The target is a bacterial plasmid maintenance system killer protein, the toxin of a toxin-antitoxin pair. The site on it is a mostly helical surface with adjoining loops, and the binder is a nanobody of 124 residues.

Target sequence: MRLEFAKAELRSLWEVEKFRIKGLDPEAVTAYRKKVNLLQAASSEVELRNFRALNLEKLKGDRQGQYSIRLTRKWRLILQFKTDHEGRVVVVLELCDYH

Starting nanobody: EVQLVESGGGVVQPGGSLRLSCAASGFTISNSFLYWYRQAAGIERELIASIVFDDDIQYVDSVKGRFTISRDNSENTMYLQMNSLRAEDTGLYYCAAQGNLNKSSSFFRYKIYWGQGTLVTVSS

Predicted complex (target, then binder):
């Protein structure tokens, strides 16, 4: 899928090797980069569901229409999916702590 | 020039095994994201397995426990060991690669490079 990023820092974390976000440990940075590459490699969210280790979940309430994947025990990545004239797009919305 | 060449496809009976190879040139697989895809007739290409530079491996549920992705960095080659093959595993199998963290002129992290495919037929 084509990637879009809701925030410049999320794109930089993926594109720029030395870029870091305060409070995001190296394990989470590595997991983020690995799983964003996997989002690009997959053709749709239907295909992503077949990777059980991602723990793709459809969110409810205030996040209705959004999805999460698990990065680490502490971190999730929040996603949205859309279709445009060039095909399926995954929007990387936000990094989110677990409670 | 980045190239990927698959081999090892063929005709096999249900329950049989095959080992696919993906020989890489123009980049080093030890620093890469590596993928296997399959495409059955009339269906879109499906990502089935991935292996990354630190041997983090992911499979789709339909192949987990039956297929094993691996690599040999000294031969610059990735493998897919396919066991307990089923009729639904029939299709064209592609390897693919993606750059790790560097923006080299010939191997980008945000571009996927494809092999030509090798045919696997599982028939009774």
């Amino acid at each position: 899928m084509r990637l879009e990023f809701a925030k410049a820092e999320l794109r930089s974390l993926w594109e720029v090797e030395k870029f870091r976000i305060k409070g995001l440990d190296p394990e989470a940075v590595t997991a983020y980069r690995k799983k964003v590459n996997l989002l690009q490699a997959a053709s749709s969210e239907v295909e992503l569901r077949n990777f059980r280790a991602l723990n793709l979940e459809k969110l409810k309430g205030d996040r209705q229409g959004q999805y999460s994947i698990r990065l680490t025990r502490k971190w999730r990545l929040i996603l949205q999916f859309k279709t445009d004239h060039e095909g399926r797009v995954v929007v990387v919305l936000e990094l989110c702590d677990y409670h | 020039e980045v190239q990927l060449v698959e081999s090892g496809g063929g005709v096999v009976q249900p329950g049989g095994s095959l080992r696919l190879s993906c020989a890489a040139s123009g980049f080093t697989i030890s620093n890469s994201f590596l993928y296997w895809y399959r495409q059955a007739a009339g269906i879109e290409r499906e990502l089935i397995a991935s292996i990354v530079f630190d041997d983090d491996i992911q499979y789709v549920d339909s192949v987990k426990g039956r297929f094993t992705i691996s690599r040999d960095n000294s031969e610059n080659t990735m493998y897919l060991q396919m066991n307990s093959l089923r009729a639904e595993d029939t299709g064209l199998y592609y390897c693919a690669a993606q750059g790790n963290l560097n923006k080299s002129s010939s191997f980008f992290r945000y571009k996927i490079y494809w092999g030509q495919g090798t045919l696997v037929t599982v028939s009774s």

Residues are numbered sequentially along each chain, not by an antibody scheme. The site includes target W14 to E17, a helix carrying R33, K34, N37, L38, Q40 and A41, and a stretch around F51. The nanobody meets it with its three variable loops, CDR1 to CDR3, and part of its framework. All structures here are computed, so every effect on binding is a prediction rather than a measurement. Each mutant is made from, and compared with, the best design so far, called the template.

The first mutant, Y59->K/K103->S, leaves predicted binding essentially unchanged. Binder position 59 in CDR2 only grazes target N50 and F51 as either tyrosine or lysine, and position 103 in CDR3 has no lasting contact before or after. Neither seems to have much to lose, and the starting design remains the template.

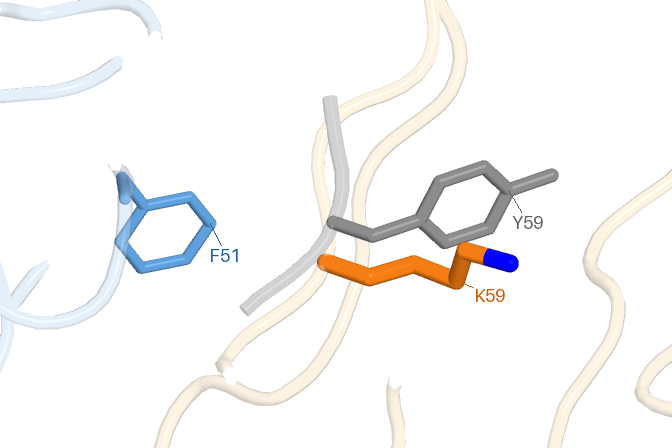
Y59->K beside target F51, with the old side chain in gray, the new one in orange and the target in blue. The close-ups each come from a single predicted structure, whose polar contacts are dashed; the discussion ignores those that don't recur across predictions.

With Y110->W, predicted binding is improved. In CDR3, the tyrosine rests against target W14 and hydrogen-bonds through its backbone to target Q40. The tryptophan gives up that bond but lies against both W14 and N37 and hydrogen-bonds to the W14 backbone, plausibly because its larger ring offers more surface and an NH donor. The pose shifts, and binder F108 gains contact with target E17 and R33. This mutant becomes the template.

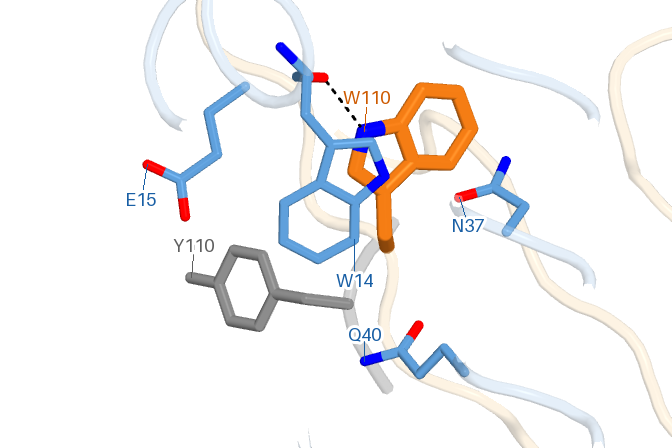
Y110->W among target W14, E15, N37 and Q40.

F108->Q makes no appreciable difference to predicted binding. The CDR3 phenylalanine touches target E15, V16, E17 and R33 and shares a backbone hydrogen bond with E15, while glutamine holds none of these. A new salt bridge from binder R109 to target E17 may compensate, although R109 also nears the like charge of target R33. The template keeps F108.

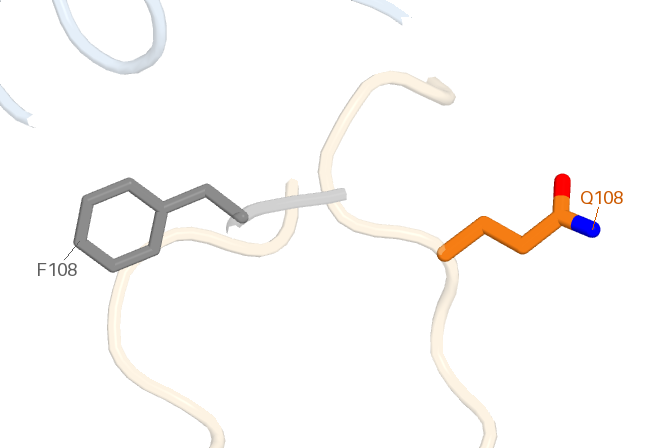
F108->Q with the old binder laid onto the new pose and no target residue near enough to draw.

Predicted binding is reduced by Q58->L. Both side chains at this CDR2 position lie against target F51, so the contacts do not explain the loss. Leucine may look like a natural partner for an aromatic ring, but the template keeps glutamine.

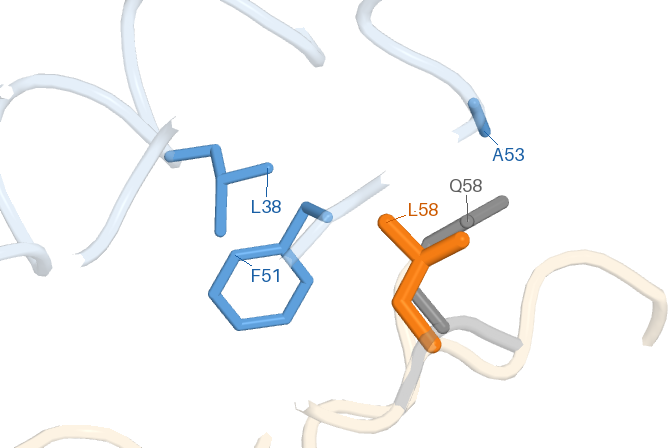
Q58->L near target L38, F51 and A53.

For Y35->W/N100->S, predicted binding is reduced. Binder Y35 in CDR1 sits on target A41, and tryptophan spreads onto N37 and L38 as well, while CDR3 position 100 makes no stable contact either way. The pose shifts, binder F108 leaves target E17 and R33, and binder R109 reaches target W14 but approaches the positive R33. The bulkier ring may be displacing the binder, though the pair does not isolate it. Neither substitution is kept.

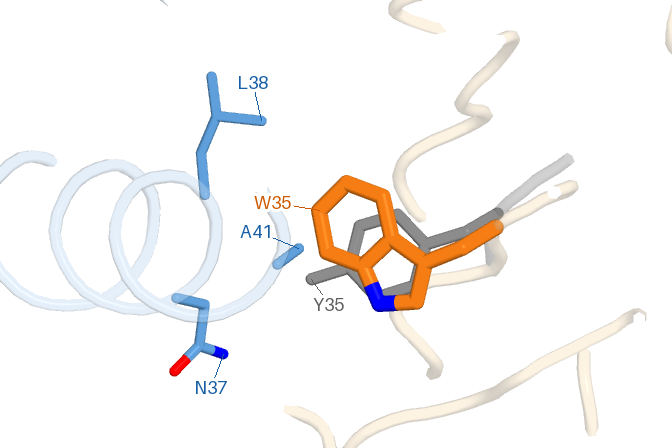
Y35->W with target N37, L38 and A41.

F33->Q/F107->H leaves predicted binding about level. Binder F33 in CDR1 lies across target K34 and N37; glutamine stays against K34 and hydrogen-bonds to its backbone and to N37. In CDR3, position 107 exchanges contact with target E15 for V16. Polar bonds may be standing in for the lost aromatic surface, and the template stays as it is.

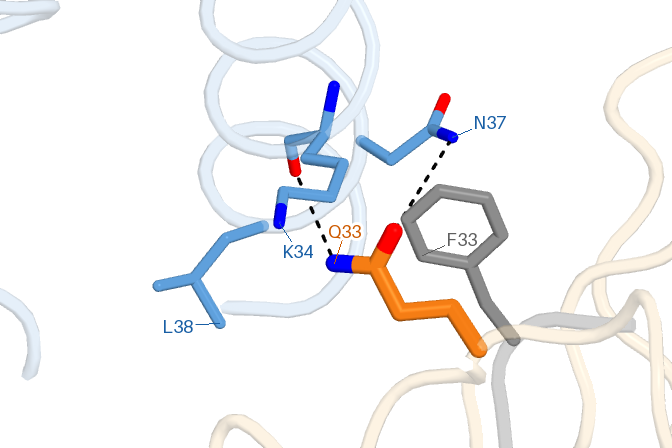
F33->Q next to target K34, N37 and L38.

With Y35->R/F53->T, predicted binding is greatly reduced. In the template, binder Y35 covers target A41, and binder F53 in CDR2 just brushes target K34. The mutant cannot be placed reliably on the target, so its contacts are unknown. Burying a charge against a small nonpolar residue is a likely problem, but the threonine could contribute. Both are discarded.

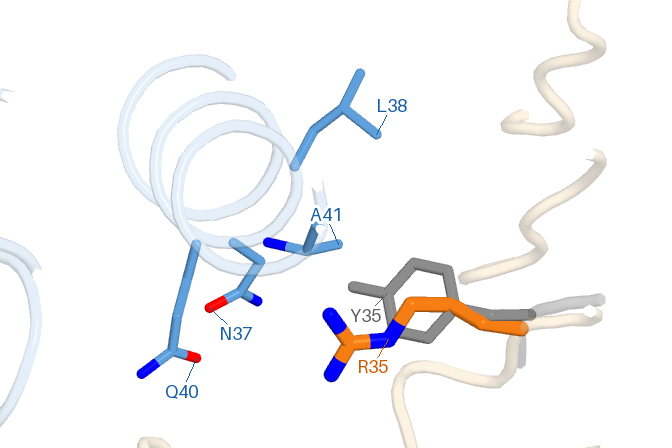
Y35->R with target N37, L38, Q40 and A41.

The pair F33->Y/D54->Y reduces predicted binding. Tyrosine at binder position 33 retains the contacts with target K34 and N37, but replacing D54 in CDR2 removes a salt bridge to K34 and supplies nothing lasting in return. The pose also shifts, taking binder F108 off target E17 and R33 and bringing binder R109 near target W14 and R33. The lost charge pair is a plausible cause, though untested alone, and the template stands.

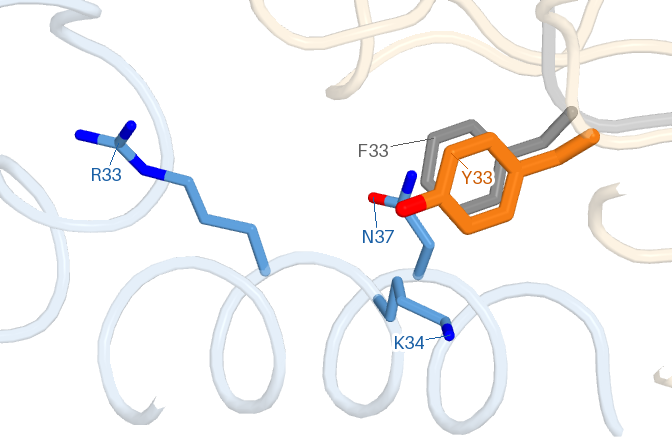
F33->Y beside target R33, K34 and N37.

Predicted binding is reduced for F107->N/I112->F. In CDR3, I112 fits against target Q40 and A41, whereas phenylalanine reaches only A41. Asparagine at 107 loosens the contact with target E15, and binder F108 loses target R33. Either substitution could be responsible for the poorer fit, and neither is carried forward.

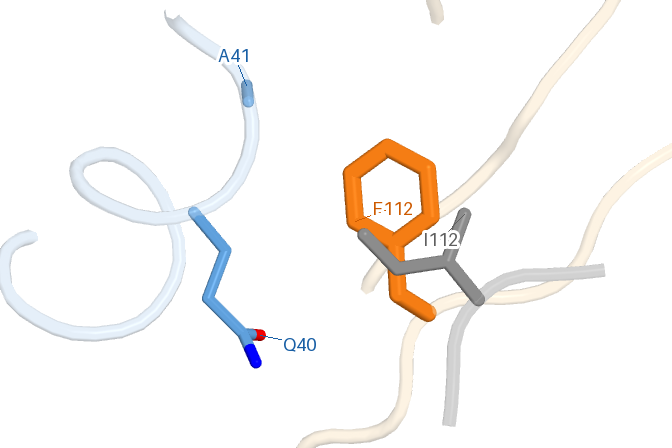
I112->F next to target Q40 and A41.

Y35->F/S105->K leaves predicted binding much the same. Binder position 35 moves from target A41 to L38 and F51, and CDR3 position 105 loses a faint touch on target E17. The shifted pose trades other contacts too: binder Y37 hydrogen-bonds to target E47 instead of the A41 backbone, and binder Q58 leaves target F51. Gains and losses appear to cancel, and the template is retained.

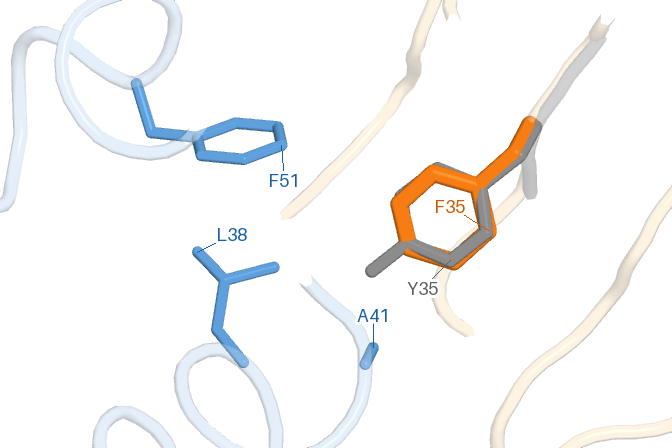
Y35->F with target L38, A41 and F51, the old binder laid onto the new pose.

In the mutant Q58->I/S106->H, predicted binding is reduced. Isoleucine still meets target F51, but histidine in CDR3 loses the backbone-to-backbone hydrogen bond that S106 makes with target E17 and only skims E15. That bond may matter, yet the earlier leucine suggests that an aliphatic residue at binder position 58 can be costly by itself. The pair is dropped.

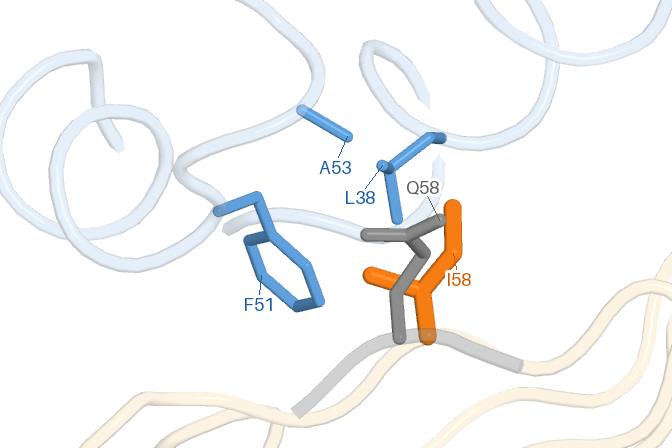
Q58->I near target L38, F51 and A53.

F33->V/I112->L reduces predicted binding sharply. Where binder F33 covers target K34 and N37, the small valine hardly reaches N37. Leucine at 112 loses the hold on target Q40 and A41, despite differing from isoleucine only in branching. The pose shifts, and binder F108 parts from target E17 and R33. Loosening two contacts on one target helix probably accounts for the size of the loss, and the template keeps both residues.

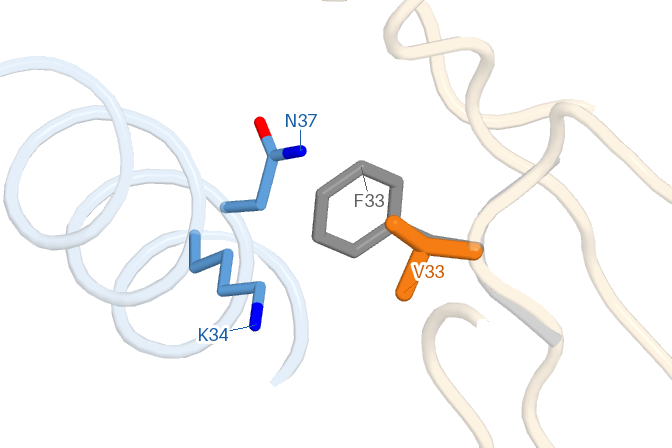
F33->V beside target K34 and N37.

With F53->Y/F107->I, predicted binding is effectively unchanged. Binder position 53 stays at the fringe, adding a light touch on target T30 to that on K34, while isoleucine at 107 has less contact with target E15 than phenylalanine does. Both positions seem tolerant of these changes, but the template is not replaced.

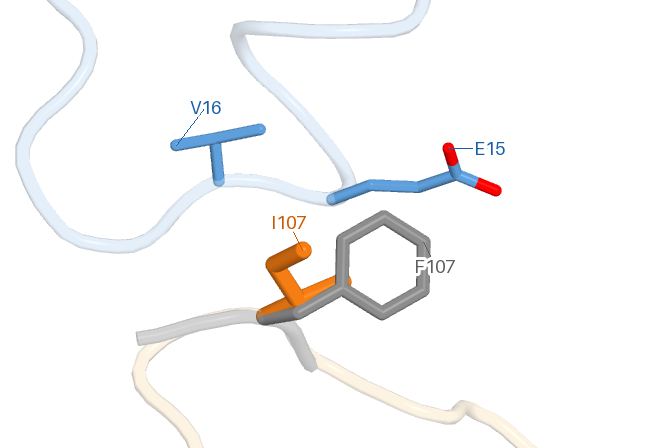
F107->I near target E15 and V16.

Predicted binding is reduced with N100->D/S106->A. Binder position 100 again has no stable partner, while alanine at 106 loses the backbone bond to target E17, and binder F108 comes away from E17 and R33. Alanine has the same backbone groups as serine, so the effect is probably indirect, with either substitution altering how CDR3 lies. Neither is adopted.

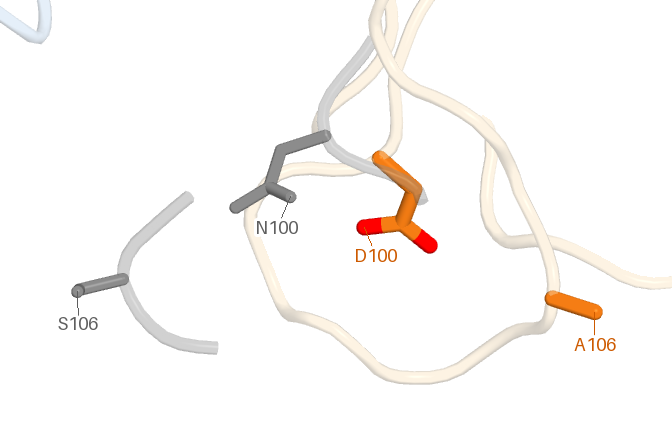
N100->D/S106->A with the old binder laid onto the new pose and no target residue near enough to draw.

S106->G/F107->I improves predicted binding. Glycine preserves the backbone bond to target E17, and isoleucine makes only light contact with target E15, so no added contact explains the gain. Glycine allows backbone angles that other residues disfavor and may let the loop make that bond with less strain. The earlier neutral pair containing F107->I also points toward the glycine, without isolating it. Both substitutions enter the template.

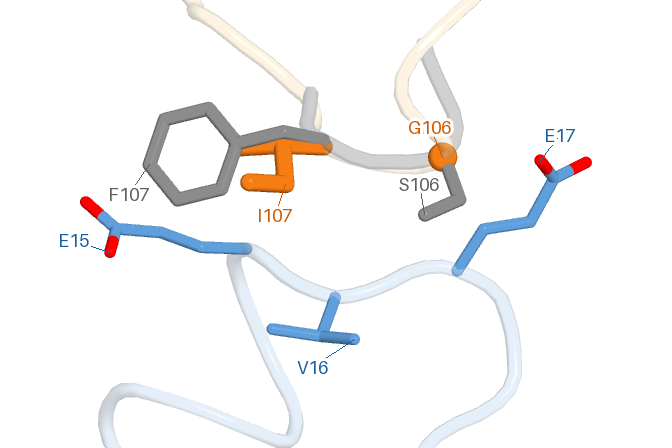
S106->G/F107->I alongside target E15, V16 and E17.

For F53->Y/Q98->T, predicted binding is improved. Binder Y53 again only brushes target T30 and K34. In CDR3, Q98 lies against target N37 and hydrogen-bonds to Q40, and the shorter threonine does neither, but the backbone of binder W110 now bonds to Q40. A smaller residue at 98 may give the loop room to settle against the helix. This mutant becomes the template.

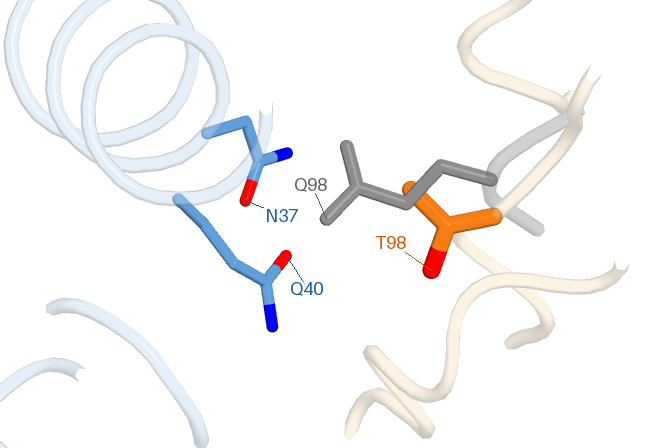
Q98->T with target N37 and Q40.

N31->T/T98->Q reduces predicted binding. Position 31 in CDR1 has no persistent contact in either form. The restored glutamine hydrogen-bonds to target Q40 and the N37 backbone, and binder I112 gains target A41, but binder Y37, D56 and L101 lose their packing against target A41, K34 and E17, respectively. The local gain seems to be paid for elsewhere, and the template holds.

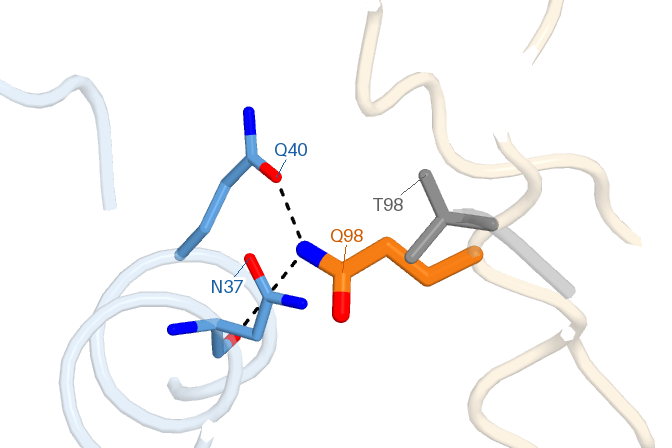
T98->Q, from the pair with N31->T, beside target N37 and Q40.

With T98->Q alone, predicted binding is reduced. Glutamine regains target N37 and Q40, while binder W110 loses its backbone bond to Q40 and binder L101 leaves target E17. This single reversal shows that threonine is favored even with Y53 held constant, perhaps because glutamine's own contacts interfere with the rest of CDR3. T98 stays.

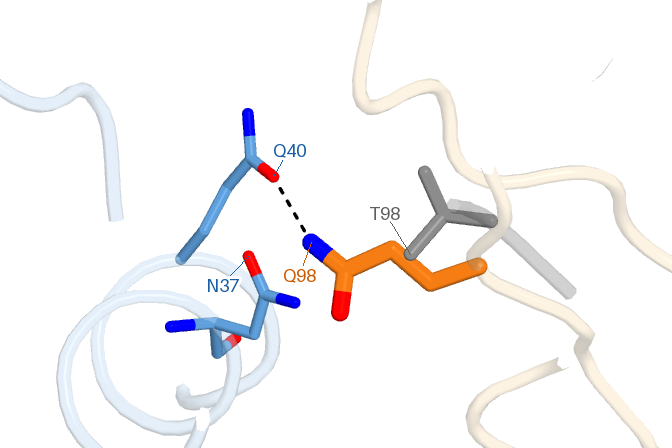
T98->Q on its own, with target N37 and Q40.

Predicted binding is reduced for I57->T/T98->Q. Position 57 in CDR2 has no steady partner before or after, and glutamine once more bonds to target N37 and Q40. Binder I112 gains target A41, but binder D56 and L101 lose packing against target K34 and E17, and binder W110 loses its bond to the target W14 backbone. The L101 contact disappears in all three reversals, which suggests a shared disturbance of the loop. The mutant is set aside.

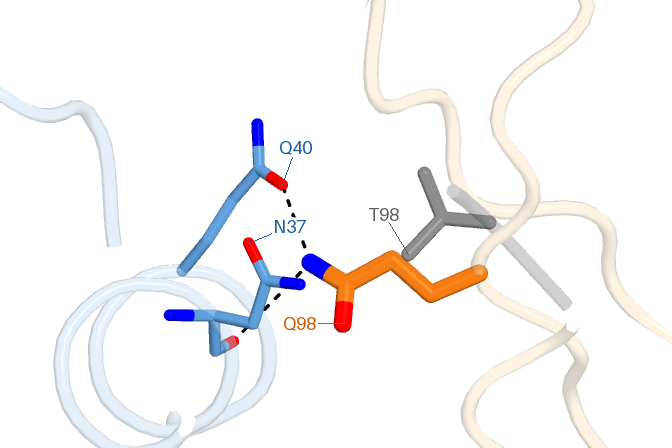
T98->Q, from the pair with I57->T, near target N37 and Q40.

The best design overall carries F53->Y/Q98->T/S106->G/F107->I/Y110->W. Its predicted binding is greatly improved over the start, and its interface is modeled with moderate confidence.

Final nanobody: EVQLVESGGGVVQPGGSLRLSCAASGFTISNSFLYWYRQAAGIERELIASIVYDDDIQYVDSVKGRFTISRDNSENTMYLQMNSLRAEDTGLYYCAATGNLNKSSGIFRWKIYWGQGTLVTVSS

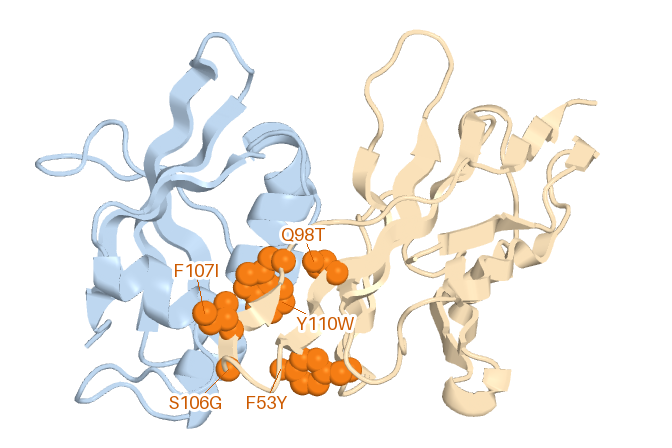
The whole final complex, with the target in pale blue, the binder in pale orange and side chains that differ from the start as orange spheres.

Against this target, the predictions favor a CDR3 that spans from target W14 through E17 to the helix bearing N37 and Q40. That means tryptophan at binder position 110, threonine rather than glutamine at 98, and isoleucine retained at 112. They also favor a backbone bond from binder 106 to target E17, best served here by glycine paired with I107. Binder F108 makes broad contact, although glutamine is tolerated there.

Elsewhere, the favored design keeps binder Y35, Y37 and L47 around target A41, the acidic D54 and D56 beside target K34, and Q58 and V60 against target F51. Binder position 35 accepts tyrosine or phenylalanine, and position 33 phenylalanine or glutamine. The predictions argue against leucine at 58 and, on the weaker evidence of paired substitutions, against isoleucine at 58, arginine or tryptophan at 35, valine or tyrosine at 33, losing the acid at 54, alanine or histidine at 106, and leucine or phenylalanine at 112. Above all, they caution against side chains that gain contacts for themselves while unseating their neighbors.